Designing an antibody Fv against a Bacillota N-acetyltransferase

The site on this Bacillota N-acetyltransferase posed a problem of mixed chemistry. Exposed hydrophobic side chains lay among loop backbone groups and charged residues, so a binder had to cover a greasy surface while finding partners for the polar atoms it took out of water.

Target sequence: MIIINMPLKREYIRELLDQKTYEGIAYRFVKQESMKMYFEASEESERAASVAKAVIKKSELGPALFFMVEYVR

Starting antibody Fv: VH: EVQLVQSGAEVKKPGSSVKVSCKASGGFFEGDLISWVRQAPGQGLEWMGGIIPIEGIINYAQKFQGRVTITADESTSTAYMELSSLRSEDTAVYYCARERLDKDLPVIWGQGTLVTVSS VL: NFMLTQPHSVSESPGKTVTISCTRSSGDIDDFPVYWYQQRPGSAPTTVIYRNDKRPSGVPDRFSGSIDSSSNSASLTISGLKTEDEADYYCQSIDGGDFSLVFGGGTKLTVL

Predicted starting complex, target first:
Amino acid sequence: MIIINMPLKREYIRELLDQKTYEGIAYRFVKQESMKMYFEASEESERAASVAKAVIKKSELGPALFFMVEYVR
Amino acid sequence: EVQLVQSGAEVKKPGSSVKVSCKASGGFFEGDLISWVRQAPGQGLEWMGGIIPIEGIINYAQKFQGRVTITADESTSTAYMELSSLRSEDTAVYYCARERLDKDLPVIWGQGTLVTVSS
Amino acid sequence: NFMLTQPHSVSESPGKTVTISCTRSSGDIDDFPVYWYQQRPGSAPTTVIYRNDKRPSGVPDRFSGSIDSSSNSASLTISGLKTEDEADYYCQSIDGGDFSLVFGGGTKLTVL
Repeated sequence: MIIINMPLKREYIRELLDQKTYEGIAYRFVKQESMKMYFEASEESERAASVAKAVIKKSELGPALFFMVEYVR
Repeated sequence: EVQLVQSGAEVKKPGSSVKVSCKASGGFFEGDLISWVRQAPGQGLEWMGGIIPIEGIINYAQKFQGRVTITADESTSTAYMELSSLRSEDTAVYYCARERLDKDLPVIWGQGTLVTVSS
Repeated sequence: NFMLTQPHSVSESPGKTVTISCTRSSGDIDDFPVYWYQQRPGSAPTTVIYRNDKRPSGVPDRFSGSIDSSSNSASLTISGLKTEDEADYYCQSIDGGDFSLVFGGGTKLTVL
């Protein structure tokens, strides 16, 4: 499970990642609880978290946004 | 230049309450996180809670749950921290700090407000 | 909840380099941003590093922040030490579970 702590712009992150594939990893939005967004990844690993983090950081809004990405088994 | 300006020092009796203000120059922005941090004499920094005023999101440190109330007034661009049931160990300098969660900008600190609780 | 552990004090001579450690007791240091604050006696804290390694405008480039995953720690490095660097230094990170802020206990830097 990939957890993205996203205080702002959660819909932007959902549109960026949900049902998208990056570096061979497919992401699917599962649920949101407050500021936490839960995603499944086709590869459940720390690499999946790192790829998601990089995708957000390279996106239009991402360089300035505060967020955290973690992998939880 | 962004500034956080806090209300002046206060002397309080045990059992009373204190409300400290923190005004953000230039107003509140969508991504503002205002945190409240205290420092007892000779001690370290201790987080009390925080607010994202535009989103209406408020978090409290477990230690202060039930005694602290954090609010914001968007019309005056002012955040407030109220601590109730004061004890002598609540004597501290109370700081507000701001981070822009939507900008690549550093955390900015208020000047601090000394609250003295004496019997 | 977790703790951030800093040395109580460090000292070094002017012109030398000092490193202040900040070790996270649980959760991965890499997953959460780290901040460093300088506090001179009688003054409010000021930010010297934010979001792991970023320097505010006006902070000298001899201040740097880094993350070491293998020791689960962050570090503040100050090169070319000056007497005005003598202060207390606090690290801070975040608890992802409840979005609470956690401070290290602080480190007194002496420049002698």

Numbering is sequential along each chain, rather than by an antibody scheme. Binder residues are marked heavy or light, and all others belong to the target. However plausible they seem, the structures and binding effects described here were computed, not measured.

In the starting model, heavy Leu101 and light Pro33, Arg51, Ile94 and Phe99 surrounded the target's Phe66. The light chain also covered the target's Met68, while heavy Glu55 formed a salt bridge with Arg10.

1. Heavy E99F, in CDR-H3, was predicted to leave binding about the same. The glutamate had only grazed Phe66, and the phenylalanine found no stable contact. Elsewhere, gains such as light Phe32 reaching Phe66 came with losses, including the backbone hydrogen bond from heavy Lys103 to Ala64. These may have cancelled out, and the starting design was kept.

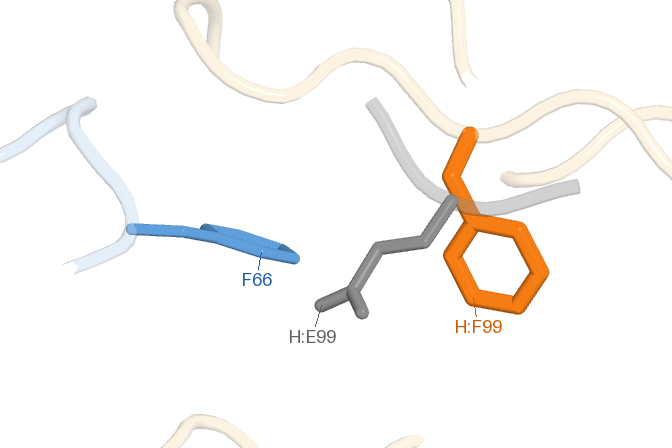
Heavy E99F near target Phe66, with the old side chain in gray, the new one in orange and the target's residue in blue. Each close-up shows one of several predicted models, with close polar atoms joined by dashes; some don't hold up in repeat predictions, and the text doesn't count them.

2. Heavy L101I in CDR-H3, paired with light F32D in CDR-L1, was computed to be unfavorable. The isoleucine preserved the leucine's packing on Pro7, Leu8 and Phe66 and its backbone hydrogen bond to Phe66. Light Phe32 had rested against Met68 and Glu70, whereas the aspartate hardly reached Met68. Trading a ring for a carboxylate near Glu70 was the likelier cost, although neither mutation was tested alone.

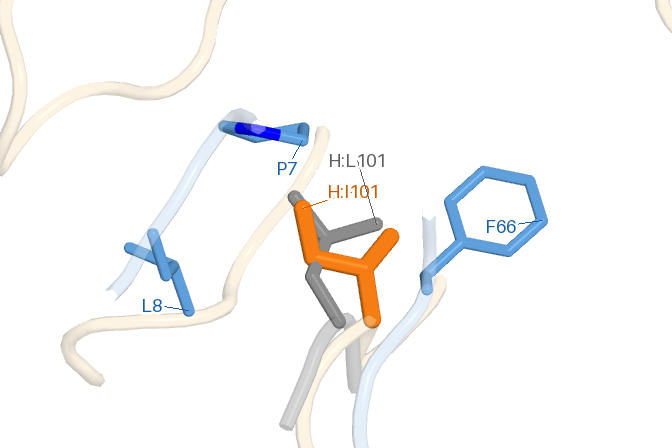
Heavy L101I beside target Pro7, Leu8 and Phe66.

3. Heavy L101E was predicted to diminish binding. The leucine had nestled among Pro7, Leu8 and Phe66, but the mutant could not be placed reliably on the target, leaving its contacts unknown. A charge would probably be costly to bury among such nonpolar neighbors.

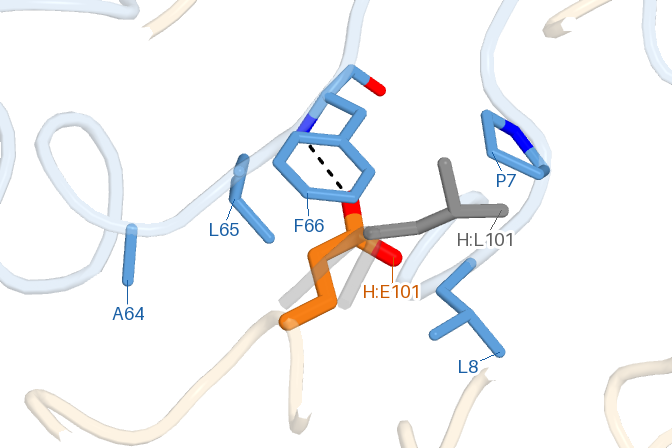
Heavy L101E with target Pro7, Leu8, Ala64, Leu65 and Phe66.

4. Light F32I, R51Y and G96N, one in each light CDR, were together computed to be unfavorable. Light Ile32 lost the ring's packing on Met68 and Glu70, and light Tyr51 kept neither the arginine's hydrogen bond to the Ala64 backbone nor its contact with Phe66. Light Asn96 lay against Phe66 and Met68, replacing the glycine's backbone hydrogen bonds to Asn5 and Lys36. A new salt bridge from light Asp31 to Lys53 apparently could not repay these losses.

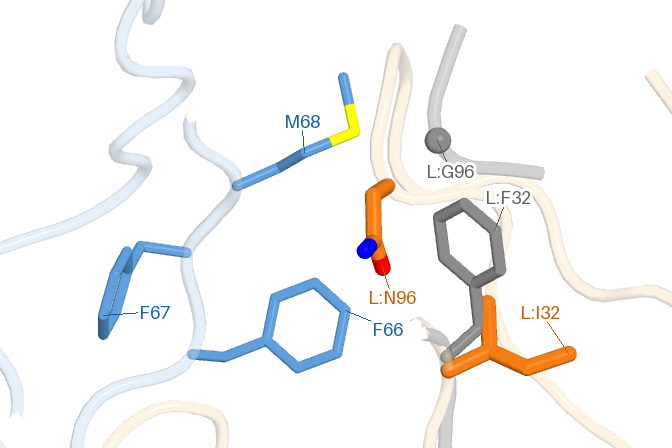
Light G96N and F32I near target Phe66, Phe67 and Met68, with the old binder laid onto the new pose.

5. Combining heavy E30Q in CDR-H1 with heavy D104L in CDR-H3 was predicted to diminish binding. The glutamine still brushed Leu8 but no longer Lys9, while the leucine packed against Ala64, which the aspartate had scarcely touched. However, heavy Leu101 and Lys103 lost their backbone hydrogen bonds to the target's Phe66 and Ala64, respectively. The extra packing may have come at the price of a displaced loop.

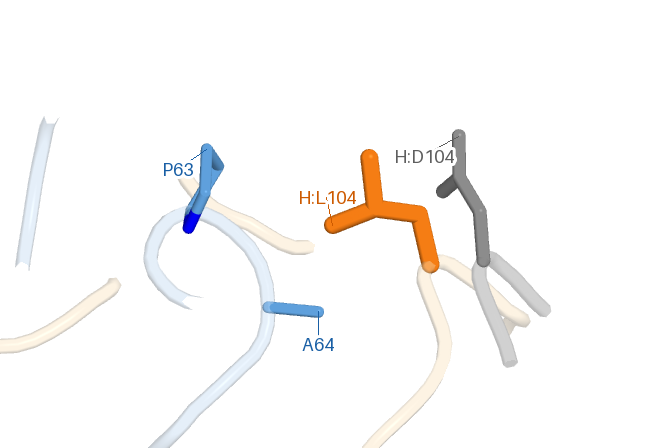
Heavy D104L near target Pro63 and Ala64, with the old binder laid onto the new pose.

6. Heavy E99L was computed to be favorable and gave the best design so far. The leucine packed on Phe66, which the glutamate had only skimmed. Light Phe32 shifted from Met68 to Phe66 and light Phe99 reached Phe67, although heavy Lys103 lost its backbone bond to Ala64. Since phenylalanine at heavy position 99 had made no difference, shape probably mattered along with hydrophobicity.

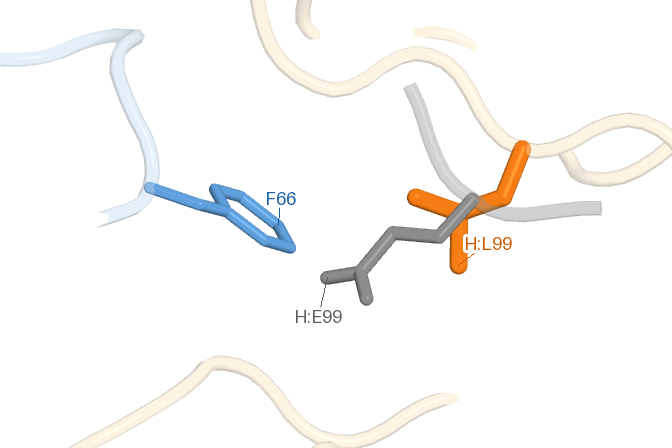
Heavy E99L beside target Phe66.

7. On this new background, heavy G31M in CDR-H1 was predicted to diminish binding sharply. The glycine had been just within reach of Leu8, and the mutant gave no dependable model of the complex. The loop may have lacked room for a side chain or needed glycine's flexibility, but no contacts were available to decide.

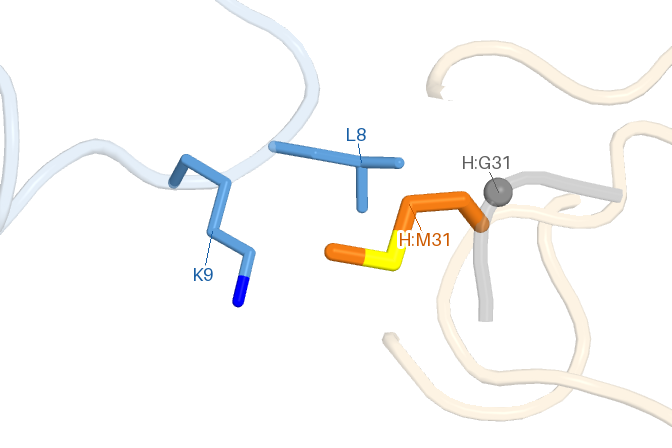
Heavy G31M near target Leu8 and Lys9.

8. Light G96S, in CDR-L3, was computed to be unfavorable. The serine packed on Met68 and light Tyr35 gained contact with Phe66, but the glycine's backbone hydrogen bond to Asn5 disappeared. Asparagine had made a similar exchange in trial 4, suggesting that these side chains disturbed the way the loop lay against the target.

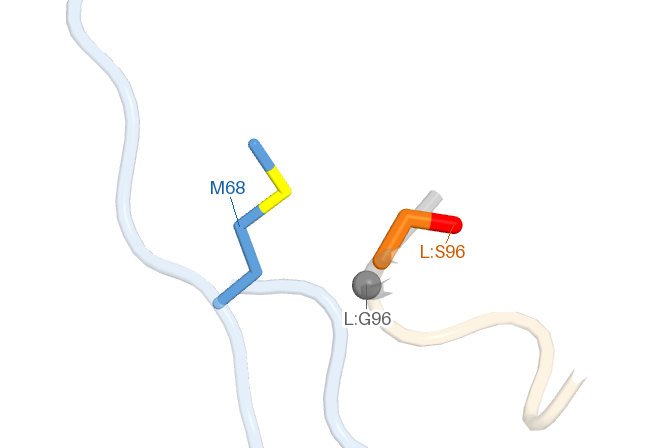
Light G96S beside target Met68.

9. Heavy D104Y and light F32Q were together predicted to boost binding, and both were carried forward. Where the aspartate had made no lasting contact, the tyrosine packed on Pro63 and Ala64 and hydrogen-bonded to the Pro63 backbone. The glutamine exchanged the phenylalanine's packing on Phe66 and Phe67 for a hydrogen bond to the Phe67 backbone. Both new side chains can donate hydrogen bonds, which plausibly suited this exposed loop. Meanwhile, light Tyr35 met Phe66, and light Gly96 lost its bond to Asn5.

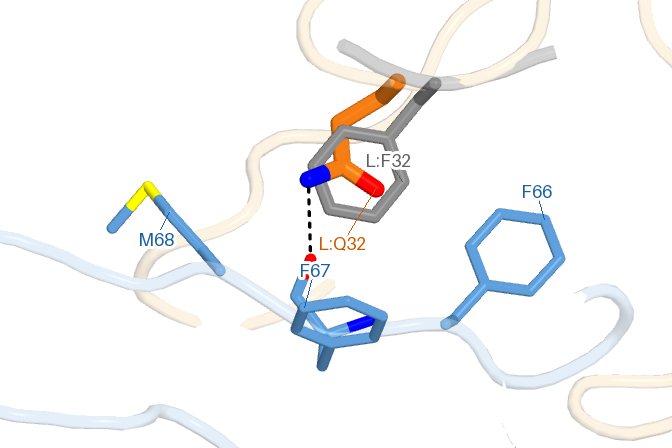
Light F32Q with target Phe66, Phe67 and Met68.

10. Light P33N in CDR-L1, with light D98N in CDR-L3, was computed to be strongly unfavorable. The proline's packing on Phe66 vanished, and light Phe99 lost touch with Asn5 and Phe67. Light position 98 merely grazed Met35 both before and after. This pointed to the proline, whose rigid ring may also have shaped its loop, though the pairing left the cause uncertain.

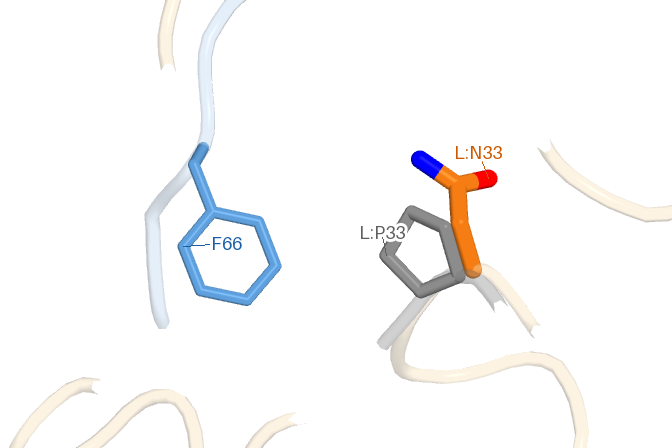
Light P33N near target Phe66.

11. Heavy E55N in CDR-H2, together with light Q32E, was predicted to diminish binding greatly. The asparagine hydrogen-bonded to the Pro7 backbone but gave up the salt bridge to Arg10 and the packing on Leu8. Light Glu32 lost the bond to the Phe67 backbone, as expected if a donor was needed there. Heavy Leu99 also came away from Phe66. Either mutation could have contributed.

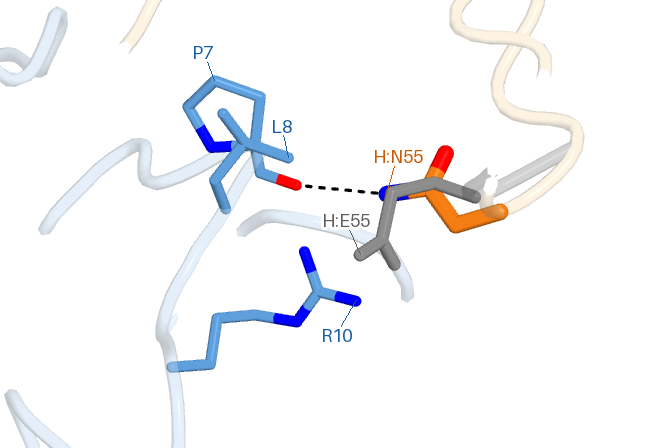
Heavy E55N with target Pro7, Leu8 and Arg10.

12. Heavy F29S in CDR-H1, light D30K in CDR-L1 and light G96S were computed to be highly unfavorable as a set. The first two positions had no persistent target contact before or after, and light Ser96 again settled on Met68. The contacts did not explain so large a drop, though altered loop structure was a possibility.

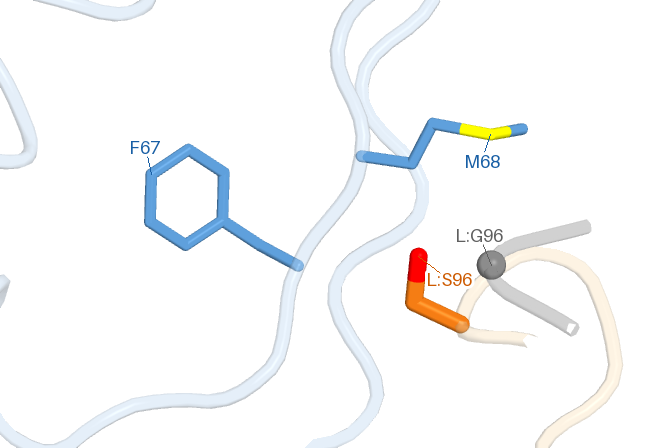
Light G96S near target Phe67 and Met68.

13. Heavy Y104D, which restored the starting residue, was predicted to diminish binding. The aspartate only brushed Ala64, losing the tyrosine's packing and its hydrogen bond to the Pro63 backbone. Because light Gln32 stayed in place, this trial isolated a contribution from the tyrosine, while leaving the glutamine's own share unsettled.

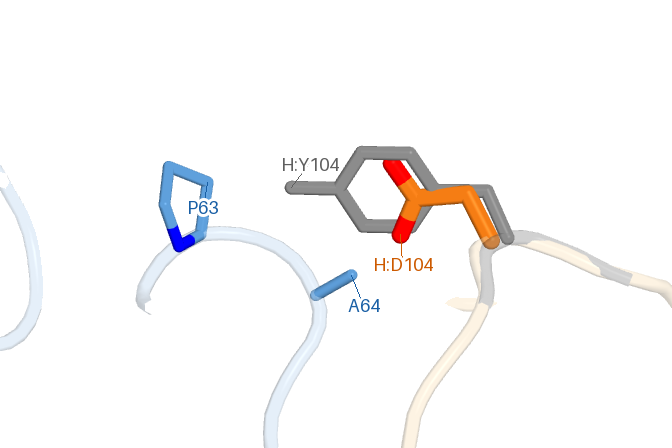
Heavy Y104D beside target Pro63 and Ala64.

14. The pairing of heavy E55N with heavy K103L in CDR-H3 was computed to be strongly unfavorable. The leucine gained packing on Ala64 and Leu65, but heavy Tyr104 and light Arg51 lost their hydrogen bonds to the neighboring target backbone. The salt bridges from heavy Glu55 to Arg10 and from heavy Glu30 to Lys9 also disappeared. Both trials containing heavy E55N thus fared badly, which implicated the glutamate without isolating it.

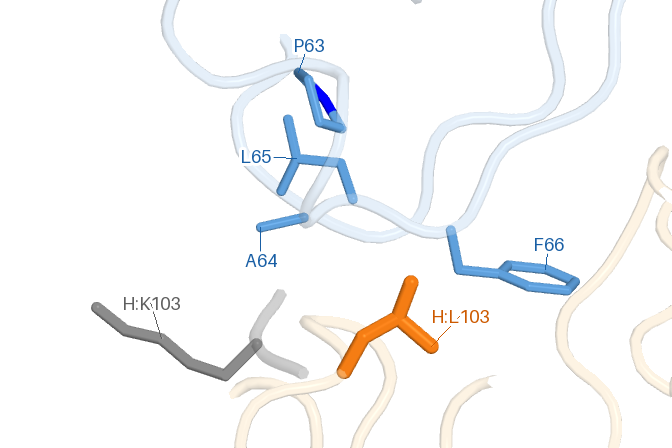
Heavy K103L with target Pro63, Ala64, Leu65 and Phe66.

15. Heavy I52D in CDR-H2, light Y35T in CDR-L1 and light D98N were jointly predicted to diminish binding severely. Beforehand, the isoleucine had skimmed Pro7 and Leu8, the tyrosine had packed on Phe66, and light Asp98 had grazed Met35. No trustworthy pose emerged afterward, so a charge near nonpolar residues and reduced cover for Phe66 remained only possible causes.

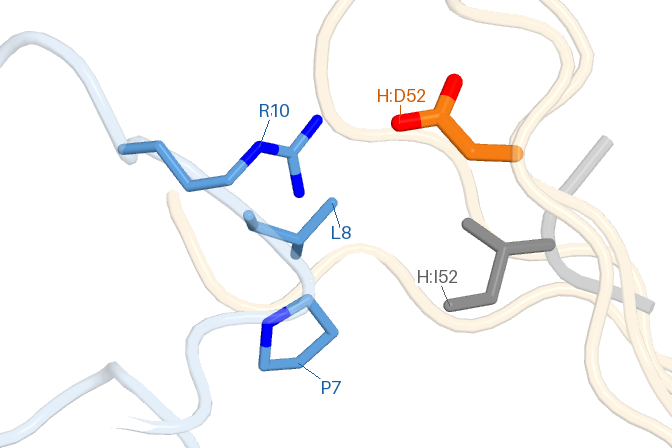
Heavy I52D near target Pro7, Leu8 and Arg10.

16. Heavy I57F and N59M in CDR-H2, with light G97T in CDR-L3, were predicted to boost binding and were retained. Heavy Phe57 packed on Arg10, Ser34 and Met35, where the isoleucine had only glanced off Pro7 and Arg10. Heavy Met59 reached Met35 from a previously unengaged position, and light Thr97 firmed up a marginal contact with Met68. Larger side chains probably filled space at the edge of the site, though none could be credited individually.

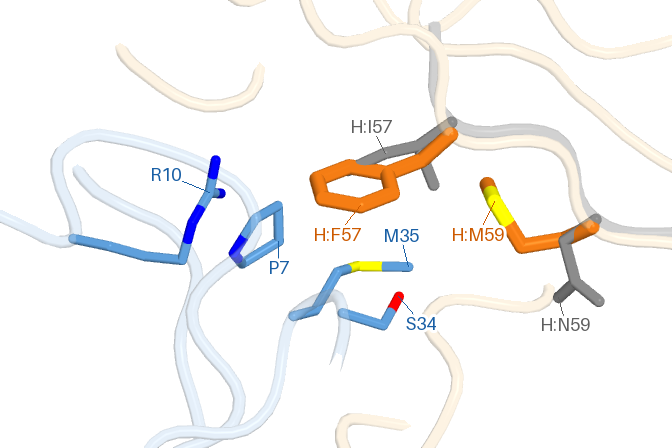
Heavy I57F and N59M with target Pro7, Arg10, Ser34 and Met35.

The best design overall came from trial 16 and carried heavy I57F, N59M, E99L and D104Y with light F32Q and G97T. It was computed to be far more favorable than the starting Fv, and its interface was modelled with confidence.

Final design: VH: EVQLVQSGAEVKKPGSSVKVSCKASGGFFEGDLISWVRQAPGQGLEWMGGIIPIEGFIMYAQKFQGRVTITADESTSTAYMELSSLRSEDTAVYYCARLRLDKYLPVIWGQGTLVTVSS VL: NFMLTQPHSVSESPGKTVTISCTRSSGDIDDQPVYWYQQRPGSAPTTVIYRNDKRPSGVPDRFSGSIDSSSNSASLTISGLKTEDEADYYCQSIDGTDFSLVFGGGTKLTVL

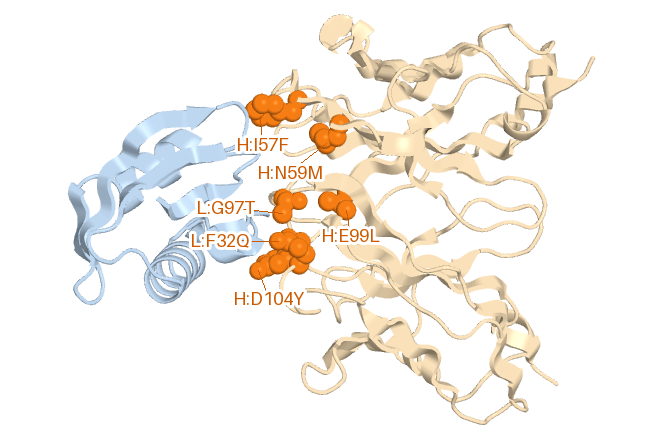
The whole final complex, with the target in pale blue, the binder in pale orange and the side chains that differ from the start as orange spheres.

The predictions favor a binder that encloses the target's Phe66 in well-fitted nonpolar surface, supplied by heavy Leu99 and Leu101 and by light Pro33, Tyr35, Ile94 and Phe99. Along the same target loop, they favor hydrogen-bond donors that reach the backbone: heavy Tyr104 for Pro63, light Arg51 for Ala64 and, less certainly, light Gln32 for Phe67. At the rim, the preferred design keeps acidic heavy Glu30 and Glu55 opposite the target's Lys9 and Arg10. It also sets bulky, hydrophobic heavy Phe57 and Met59 against the target's Met35, and light Thr97 against Met68, additions that are supported only as a group.

The predictions argue against a negative charge at heavy positions 101 and 104, and probably at light position 32. They prefer glycine to methionine at heavy position 31 and to serine at light position 96. Added packing is not enough in itself, and it is best sought where it leaves the cover on Phe66, the backbone bond from heavy Leu101 and the rim's salt bridges intact.